# Design review: a minibinder against T02C1.1

The target was the uncharacterized RING finger protein T02C1.1 from Caenorhabditis elegans.

Target sequence: MRDEDFCCAVCLDFFVEPCIIECGHSYCRFCIESHLNINEKCPLCRAHTGNPIRNRQLESLTMSYVSSRNISTEYYERMKSYQKKLLLQNRALVIIWTELNKRPGHSTELCNLVRNVQDEELKSEIMWQVKQQVGVGLEHTGDLQEENVTIRLKNSSSQQ

Starting binder sequence: MRKMSEDEFLKEARKIFDEVVEEYERRKAASGGSESSRRLARAAYNELLSRLARLLERYEESQ

Here is the predicted structure of the unmutated complex.
């Protein structure tokens, strides 16, 4: 086996959290997610990507290969960097979600950032993405709902 | 060096929103296809989240 068998074609480094797309090609999660912001086609074969799915078998094989080559230190530091970025983004997401769901009387400058977006298509996409990533259904009761949302977001993010 | 105040954080957050929205609107005006608008909006969201996360890190480190 060779190093390139375990490397992402986008970042040219070993797979971190690899995802497989409909055509069978795999990429690091952040690489394919960043690519999908611009282009819905596979970077290698131009087929439609569909929704990326975690490739756990490739992840395990990559980690085993990296260990056998004694390059684990650099690989794990890169994984920690990805996880730290994910954690910071999830914290920012929770802050945005909390601000958007504030009750009357808690209005702040921050809660108006999204409400003041003039382009309705962009505003709708922001609201949609926040709702999807927080994984929340709106409940009738307010206080428990906010606490439950925060707990569910943390659990979902730490799972992967 | 200096502790970042909540007012400074909010000012920086407003600046991030304004810059990301302005870039999105510029790209949308230059775009020709319907799929590009949704992709551009998603890209703007991800940039916003990334920049806000970095701002939050700076704010917390200054405390």
């Amino acid at each position: 086996m060779r190093d390139e068998d375990f490397c992402c074609a986008v970042c040219l480094d070993f797979f971190v959290e690899p995802c497989i797309i409909e055509c069978g090609h795999s990429y690091c999660r952040f690489c394919i997610e960043s690519h999908l912001n611009i282009n819905e086609k596979c970077p290698l074969c131009r087929a439609h990507t569909g929704n990326p799915i975690r490739n756990r078998q490739l992840e395990s094989l990559t980690m085993s290969y990296v260990s056998s080559r004694n390059i684990s230190t650099e690989y794990y530091e890169r994984m920690k960097s990805y996880q730290k970025k994910l954690l910071l983004q999830n914290r920012a997401l929770v802050i945005i979600w909390t601000e958007l769901n504030k009750r009357p009387g808690h209005s702040t400058e921050l809660c108006n950032l999204v409400r003041n977006v003039q382009d309705e298509e962009l505003k709708s996409e922001i609201m949609w993405q926040v709702k999807q990533q927080v994984g929340v259904g709106l409940e009738h009761t307010g206080d428990l709902q906010e606490e439950n949302v925060t707990i569910r977001l943390k659990n979902s993010s730490s799972q992967q | 060096m200096r502790k970042m105040s909540e007012d400074e954080f909010l000012k920086e957050a407003r600046k991030i929103f304004d810059e990301v929205v302005e870039e999105y609107e510029r790209r949308k005006a230059a775009s020709g296809g319907s799929e590009s608008s949704r992709r551009l909006a998603r890209a703007a969201y991800n940039e916003l989240l990334s920049r806000l996360a970095r701002l939050l890190e700076r704010y917390e480190e200054s405390q």

All structures and binding effects here were computed predictions, not measurements.

## 1. Phe17→Leu + Arg38→Lys + Tyr45→Phe + Ala53→Gly

For these four mutations, the predicted outcome was a loss of affinity, leaving the starting design as the incumbent. Its Phe17 had rested on target Leu113 and Val114, Arg38 had grazed Glu121, Tyr45 had hydrogen-bonded to Gln133, and Ala53 had met Leu88 and Gln89. The candidate could not be placed reliably, so its contacts offered no explanation.

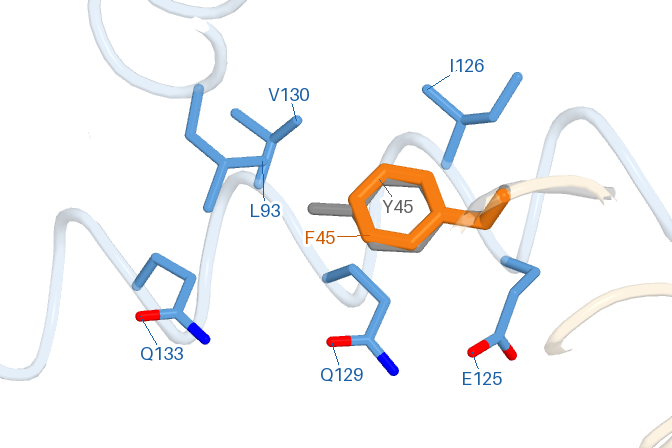
Binder Tyr45→Phe near target Leu93, Ile126, Gln129 and Gln133, with the old side chain gray, the new one orange and target residues blue. These views use one predicted model apiece and draw its polar contacts as dashes; a bond that most other predictions lack is treated as absent in the text.

## 2. Ala43→His + Ala53→Met

This pair roughly matched the incumbent in predicted binding and was not kept. Both mutations enlarged small residues on the binder's second helix, where Ala43 had touched target Asn37 and Ala53 had touched Leu88 and Gln89. The pose was too uncertain to show where the added bulk went.

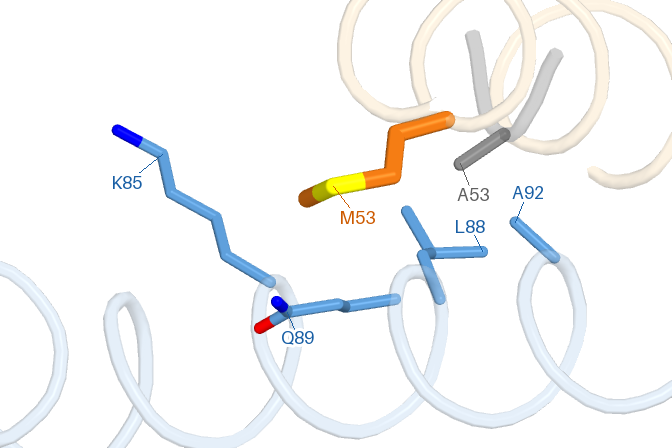
Binder Ala53→Met beside target Lys85, Leu88, Gln89 and Ala92.

## 3. Asn46→Ser + Leu49→Tyr

Against the incumbent, this candidate lost on predicted affinity and was dropped. Binder Asn46 had hydrogen-bonded to target Asn37, while Leu49 lay against Gln89, Ala92 and Leu93. Serine may have been too short or tyrosine too bulky, but no dependable pose supported either reading.

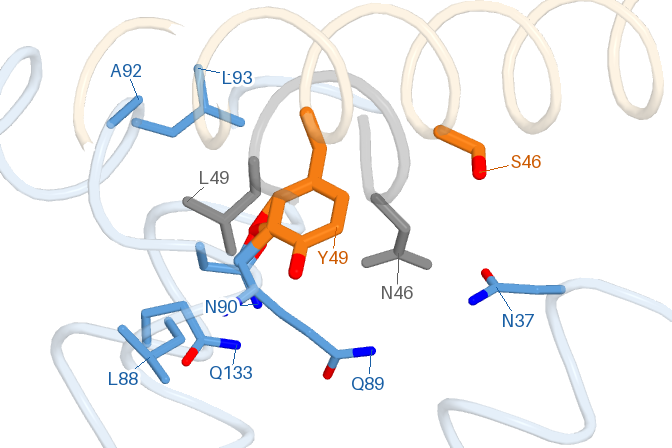
Binder Asn46→Ser + Leu49→Tyr with target Asn37, Gln89, Ala92 and Leu93.

## 4. Tyr45→Phe + Leu49→Lys

According to the prediction, this pair made the binder far better at holding the target, and the candidate became the incumbent. Binder Phe45 gave up tyrosine's hydrogen bond to target Gln133 but packed against that residue, kept Ile126 and Gln129, and added Leu93 and Val130. Binder Lys49 retained leucine's contacts with target Gln89 and Leu93 and took over the Gln133 bond.

The two plausibly divided the work, with a nonpolar ring settling among hydrophobic residues while lysine supplied the polar partner. Neither was tested alone, and Phe45 had also appeared in the losing first candidate.

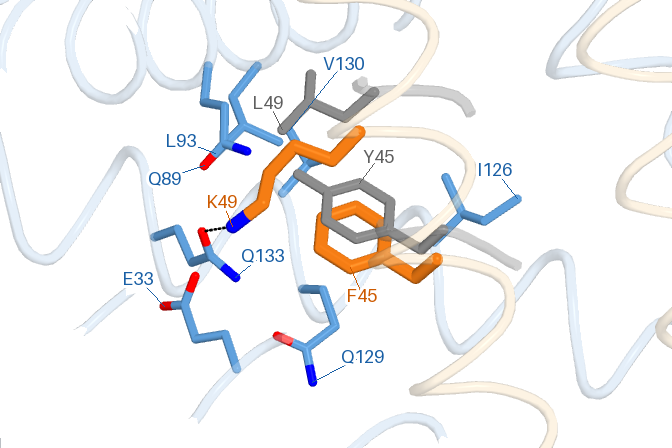
Binder Tyr45→Phe + Leu49→Lys among target Gln89, Leu93, Ile126, Val130 and Gln133.

## 5. Ser50→Gln + Leu52→Ala

These mutations were predicted to impair binding severely and were not adopted. In the incumbent, Ser50 had only brushed target Gln89, and Leu52 had made light contact with target Ala92 and Ile96. Such marginal contacts did not explain so large a loss, and the candidate's placement was unresolved.

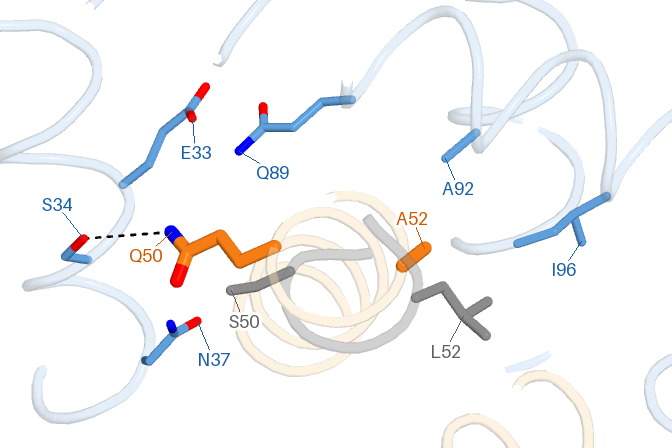
Binder Ser50→Gln + Leu52→Ala near target Asn37, Gln89, Ala92 and Ile96.

## 6. Phe17→Leu + Leu52→Ala

The predicted outcome for this pair was a large loss of affinity, so the incumbent stayed. Binder Phe17 had covered target Leu113, Val114 and Val117, while Leu52 skimmed Ala92 and Ile96. No trustworthy pose emerged. Sharing Leu52→Ala with the previous candidate suggested that the leucine mattered, though losing the aromatic ring could also have contributed.

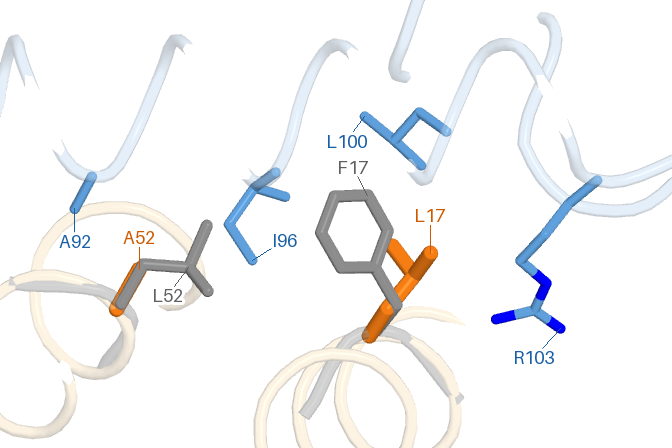
Binder Phe17→Leu + Leu52→Ala near target Ala92, Ile96, Leu100 and Arg103, with the old binder laid onto the new pose.

## 7. Arg14→Ala + Leu56→Ala

This candidate underperformed the incumbent in modelled binding and was set aside. Binder position 14 exchanged target Leu113 for Glu109 and Leu110. Binder Leu56 had leaned on target Arg91 and Ile95, whereas alanine scarcely reached Leu88 and Ala92. The binder also lost Lys49's hydrogen bond to target Gln133 and Glu57's salt bridge to Lys84. A loosened second helix may have outweighed new contacts along the first.

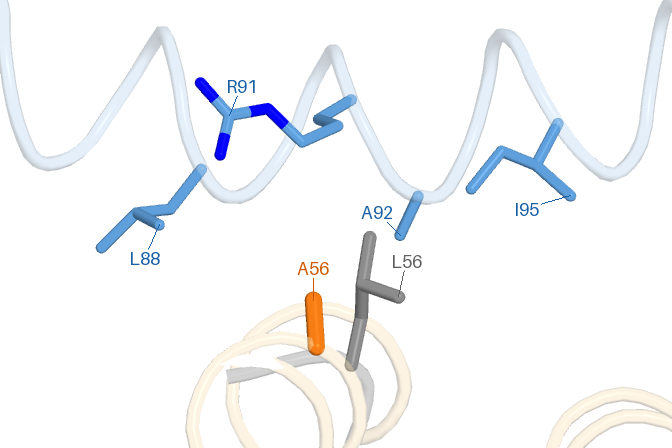
Binder Leu56→Ala facing target Leu88, Arg91, Ala92 and Ile95.

## 8. Glu6→Lys + Ala53→Gly

Against the incumbent, this pair lost on computed affinity and was discarded. Binder Lys6 formed a new salt bridge with target Glu99, but Gly53 kept little of alanine's packing on Leu88 and Gln89. Binder Phe17 also lost target Val114, and Phe45 lost Ile126. Glycine removes a methyl group and tends to destabilize helices, which could have offset the new charge pair.

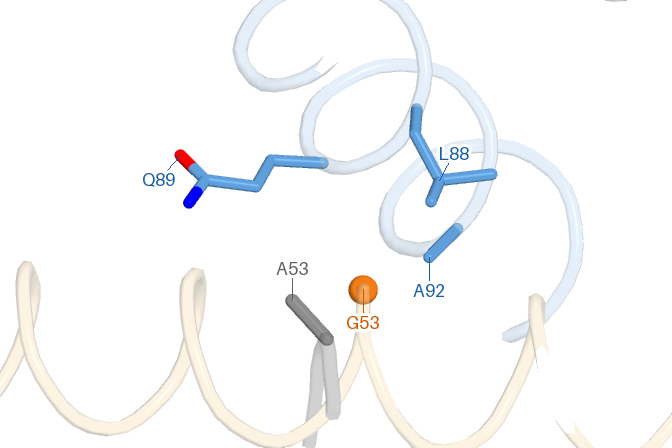
Binder Ala53→Gly opposite target Leu88, Gln89 and Ala92.

## 9. Arg14→Ala + Lys15→Arg + Arg38→Lys + Ser50→Gln

By prediction, these mutations made the binder slightly better at holding the target, and all four were carried forward. Binder Ala14 again traded target Leu113 for Glu109 and Leu110, and Lys38 settled against Glu121. Binder position 15 still had no steady partner, and position 50 still only grazed target Gln89.

Elsewhere, binder Phe17 added target Leu110 and Ile126, and Phe9 gained Ile95, so closer seating of the first helix may explain the gain. The result also pointed toward Leu52→Ala and Leu56→Ala as the likelier liabilities in candidates 5 and 7.

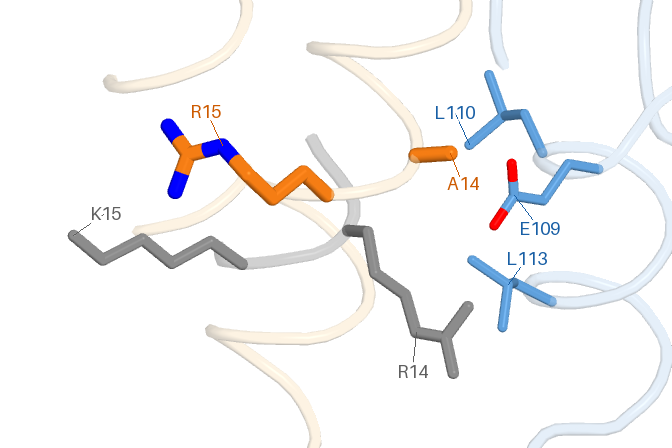
Binder Arg14→Ala + Lys15→Arg with target Glu109, Leu110 and Leu113.

## 10. Glu47→Thr + Leu52→Ala

This pair was expected to impair binding and was not kept. Binder Leu52 now packed against target Ile96, and alanine reduced that to a glancing touch. Binder Thr47 gained only faint contact with target Asn37, while Asn46 lost its hydrogen bond there and Phe45 lost Ile126. Reduced hydrophobic bulk at binder position 52 was again a plausible cause.

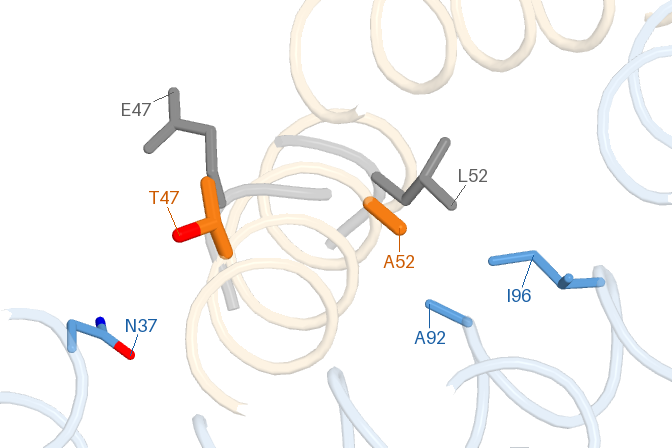
Binder Glu47→Thr + Leu52→Ala near target Asn37, Ala92 and Ile96.

## 11. Leu52→Ala + Ala53→Gly

For these neighbouring mutations, the prediction was a loss of affinity, and the incumbent stood. Binder Leu52 had engaged target Ile96, and Ala53 had engaged Leu88 and Gln89; the smaller replacements hardly reached them. Binder Glu6 also came close to target Glu99, a potentially repulsive pairing. Thinner packing along the second helix probably contributed.

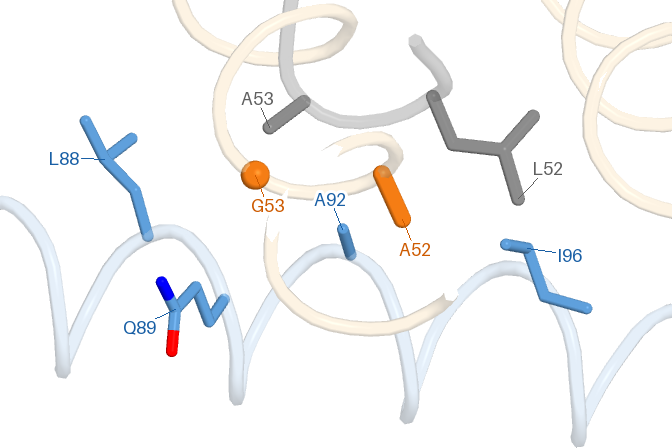
Binder Leu52→Ala + Ala53→Gly beside target Leu88, Gln89, Ala92 and Ile96.

## 12. Leu52→Ser + Gln63→Lys

This candidate fell far below the incumbent in predicted binding and was dropped. The binder's terminal Gln63 had no stable target contact, whereas Leu52 had rested on target Ile96. A small polar serine would suit that nonpolar partner poorly, although there was no reliable pose to check this against.

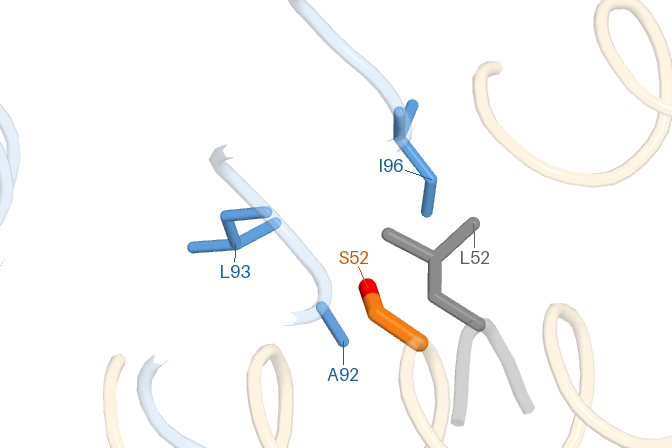
Binder Leu52→Ser near target Ala92, Leu93 and Ile96.

## 13. Ala43→Thr + Glu57→Asp

Against the incumbent, this pair about tied on predicted affinity and was not adopted. Binder Thr43 kept the contact with target Asn37 and added a hydrogen bond to its backbone. Binder Asp57 stayed on target Leu88 and gained a salt bridge to Lys84. Elsewhere, binder Glu60 paired with target Arg152, while Lys49 lost its salt bridge to Glu33. The added polar contacts brought no clear benefit, perhaps because they competed with water.

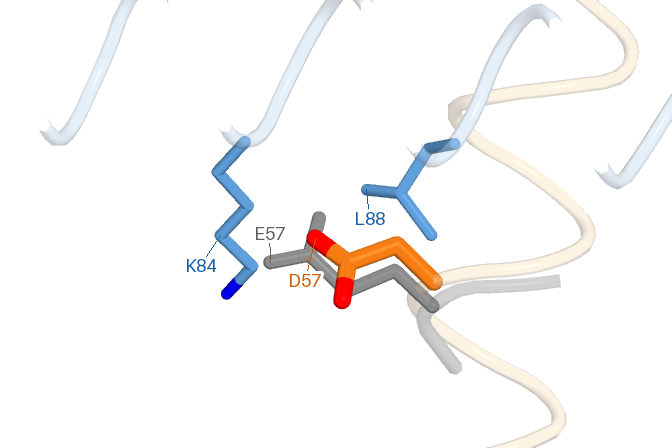
Binder Glu57→Asp with target Lys84 and Leu88.

## 14. Lys38→His + Arg39→Phe

According to the prediction, these mutations gave the binder a slightly better hold, and the candidate became the incumbent. Binder Phe39 lay against target Leu36, Asn39 and Glu40, a region arginine had only skimmed, while His38 loosened contact with Glu121. Binder Arg27 gained hydrogen bonds to the backbone of target Asn37 and Ile38, though Asn46 lost its bond to Asn37. The new aromatic packing may have helped, but its effect was not isolated.

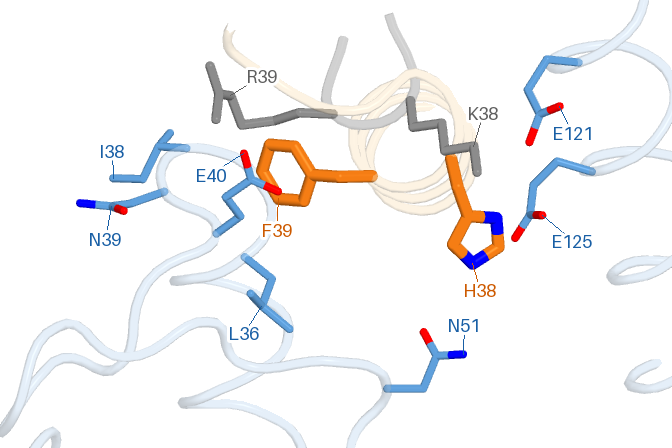
Binder Lys38→His + Arg39→Phe among target Leu36, Asn39, Glu40 and Glu121.

## 15. Phe17→Leu + Glu35→Ile + Leu56→Ala + Tyr59→Met

This set was predicted to impair binding and was discarded. Binder Leu17 kept target Leu110, Leu113 and Val114 but lacked phenylalanine's reach to Val117 and Ile126. Binder Ala56 lost target Arg91 and Ile95 and only brushed Leu88 and Ala92. Binder Met59 picked up target Ile95, apparently without compensating, and Ile35 remained peripheral.

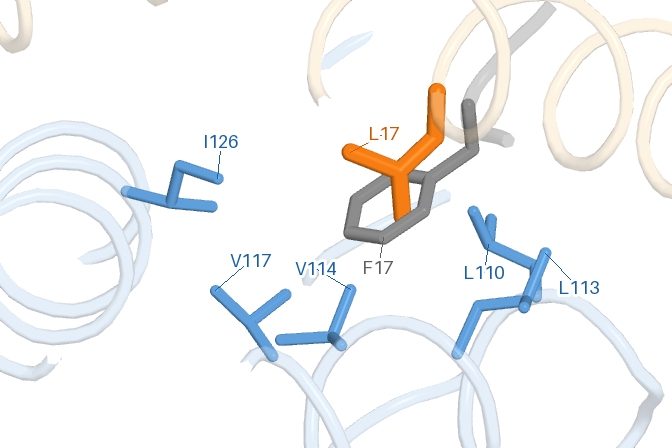
Binder Phe17→Leu with target Leu110, Leu113, Val114, Val117 and Ile126.

## 16. Glu6→Phe + Ala14→His + Phe17→Ile + Glu60→Tyr

The predicted outcome was a large loss of affinity, and the incumbent was retained. The binder shifted, with His14 and Ile17 meeting target Glu99 instead of the patch around Leu110. Binder Tyr60 forfeited the salt bridge to target Arg91, and Tyr24 lost its hydrogen bond to Asp119. New contacts, including binder Phe6 on target Val136, Leu138 and His140, seemed a poor substitute for the earlier fit.

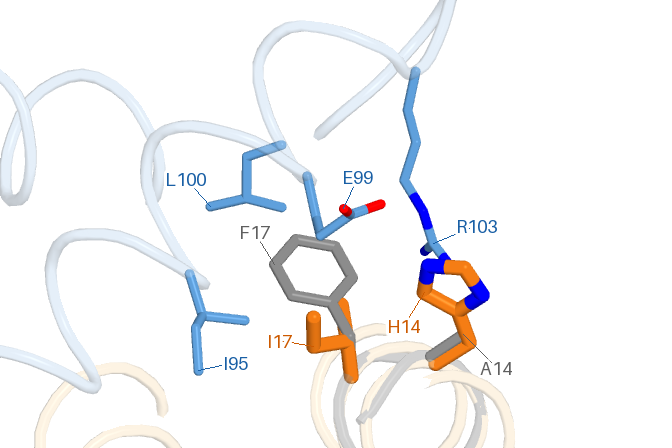
Binder Ala14→His + Phe17→Ile near target Ile95, Glu99, Leu100 and Arg103, with the old binder laid onto the new pose.

## The resulting design and what the predictions favor

Candidate 14 was the best overall, with far better predicted binding than the start and a moderately confident modelled interface. It carried Arg14→Ala + Lys15→Arg + Arg38→His + Arg39→Phe + Tyr45→Phe + Leu49→Lys + Ser50→Gln.

Final binder sequence: MRKMSEDEFLKEAARIFDEVVEEYERRKAASGGSESSHFLARAAFNELKQRLARLLERYEESQ

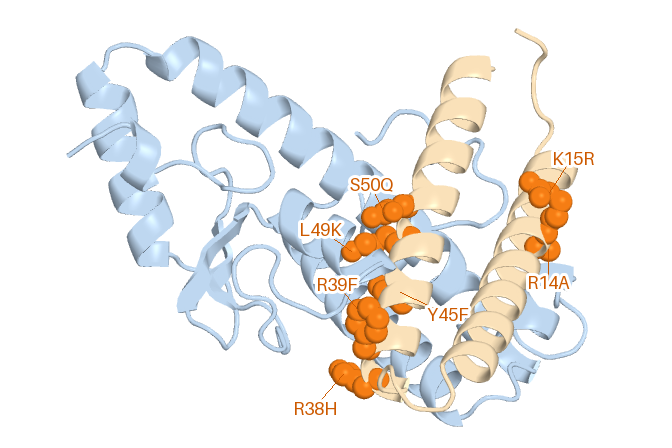
The whole final complex, with the target pale blue, the binder pale orange and side chains that differ from the start as orange spheres.

The predictions favor a hydrophobic core spanning both binder helices. On the second helix, they favor Phe45 against target Leu93, Ile126 and Val130, together with Lys49 bonding to target Gln133. Leucine-sized side chains at binder positions 52 and 56 cover target Ile96 and Ile95, with Ala53 fitting against Leu88 and Gln89. On the first helix, Phe17 spans target Leu110, Leu113, Val114, Val117 and Ile126.

Around that core, the best design paired binder Tyr24 and Lys28 with target Asp119, and binder Glu60 with target Arg91, though these contacts were not tested individually. Support for a small residue at binder position 14 and an aromatic one at 39 was modest, coming from slight, combined gains.

The predictions argue against shrinking binder Leu52 or Leu56, placing glycine at 53, or replacing Phe17 with an aliphatic residue. Every candidate with such a change lost ground, although always alongside other mutations. Preserving this nonpolar packing is favored over adding salt bridges at its edges.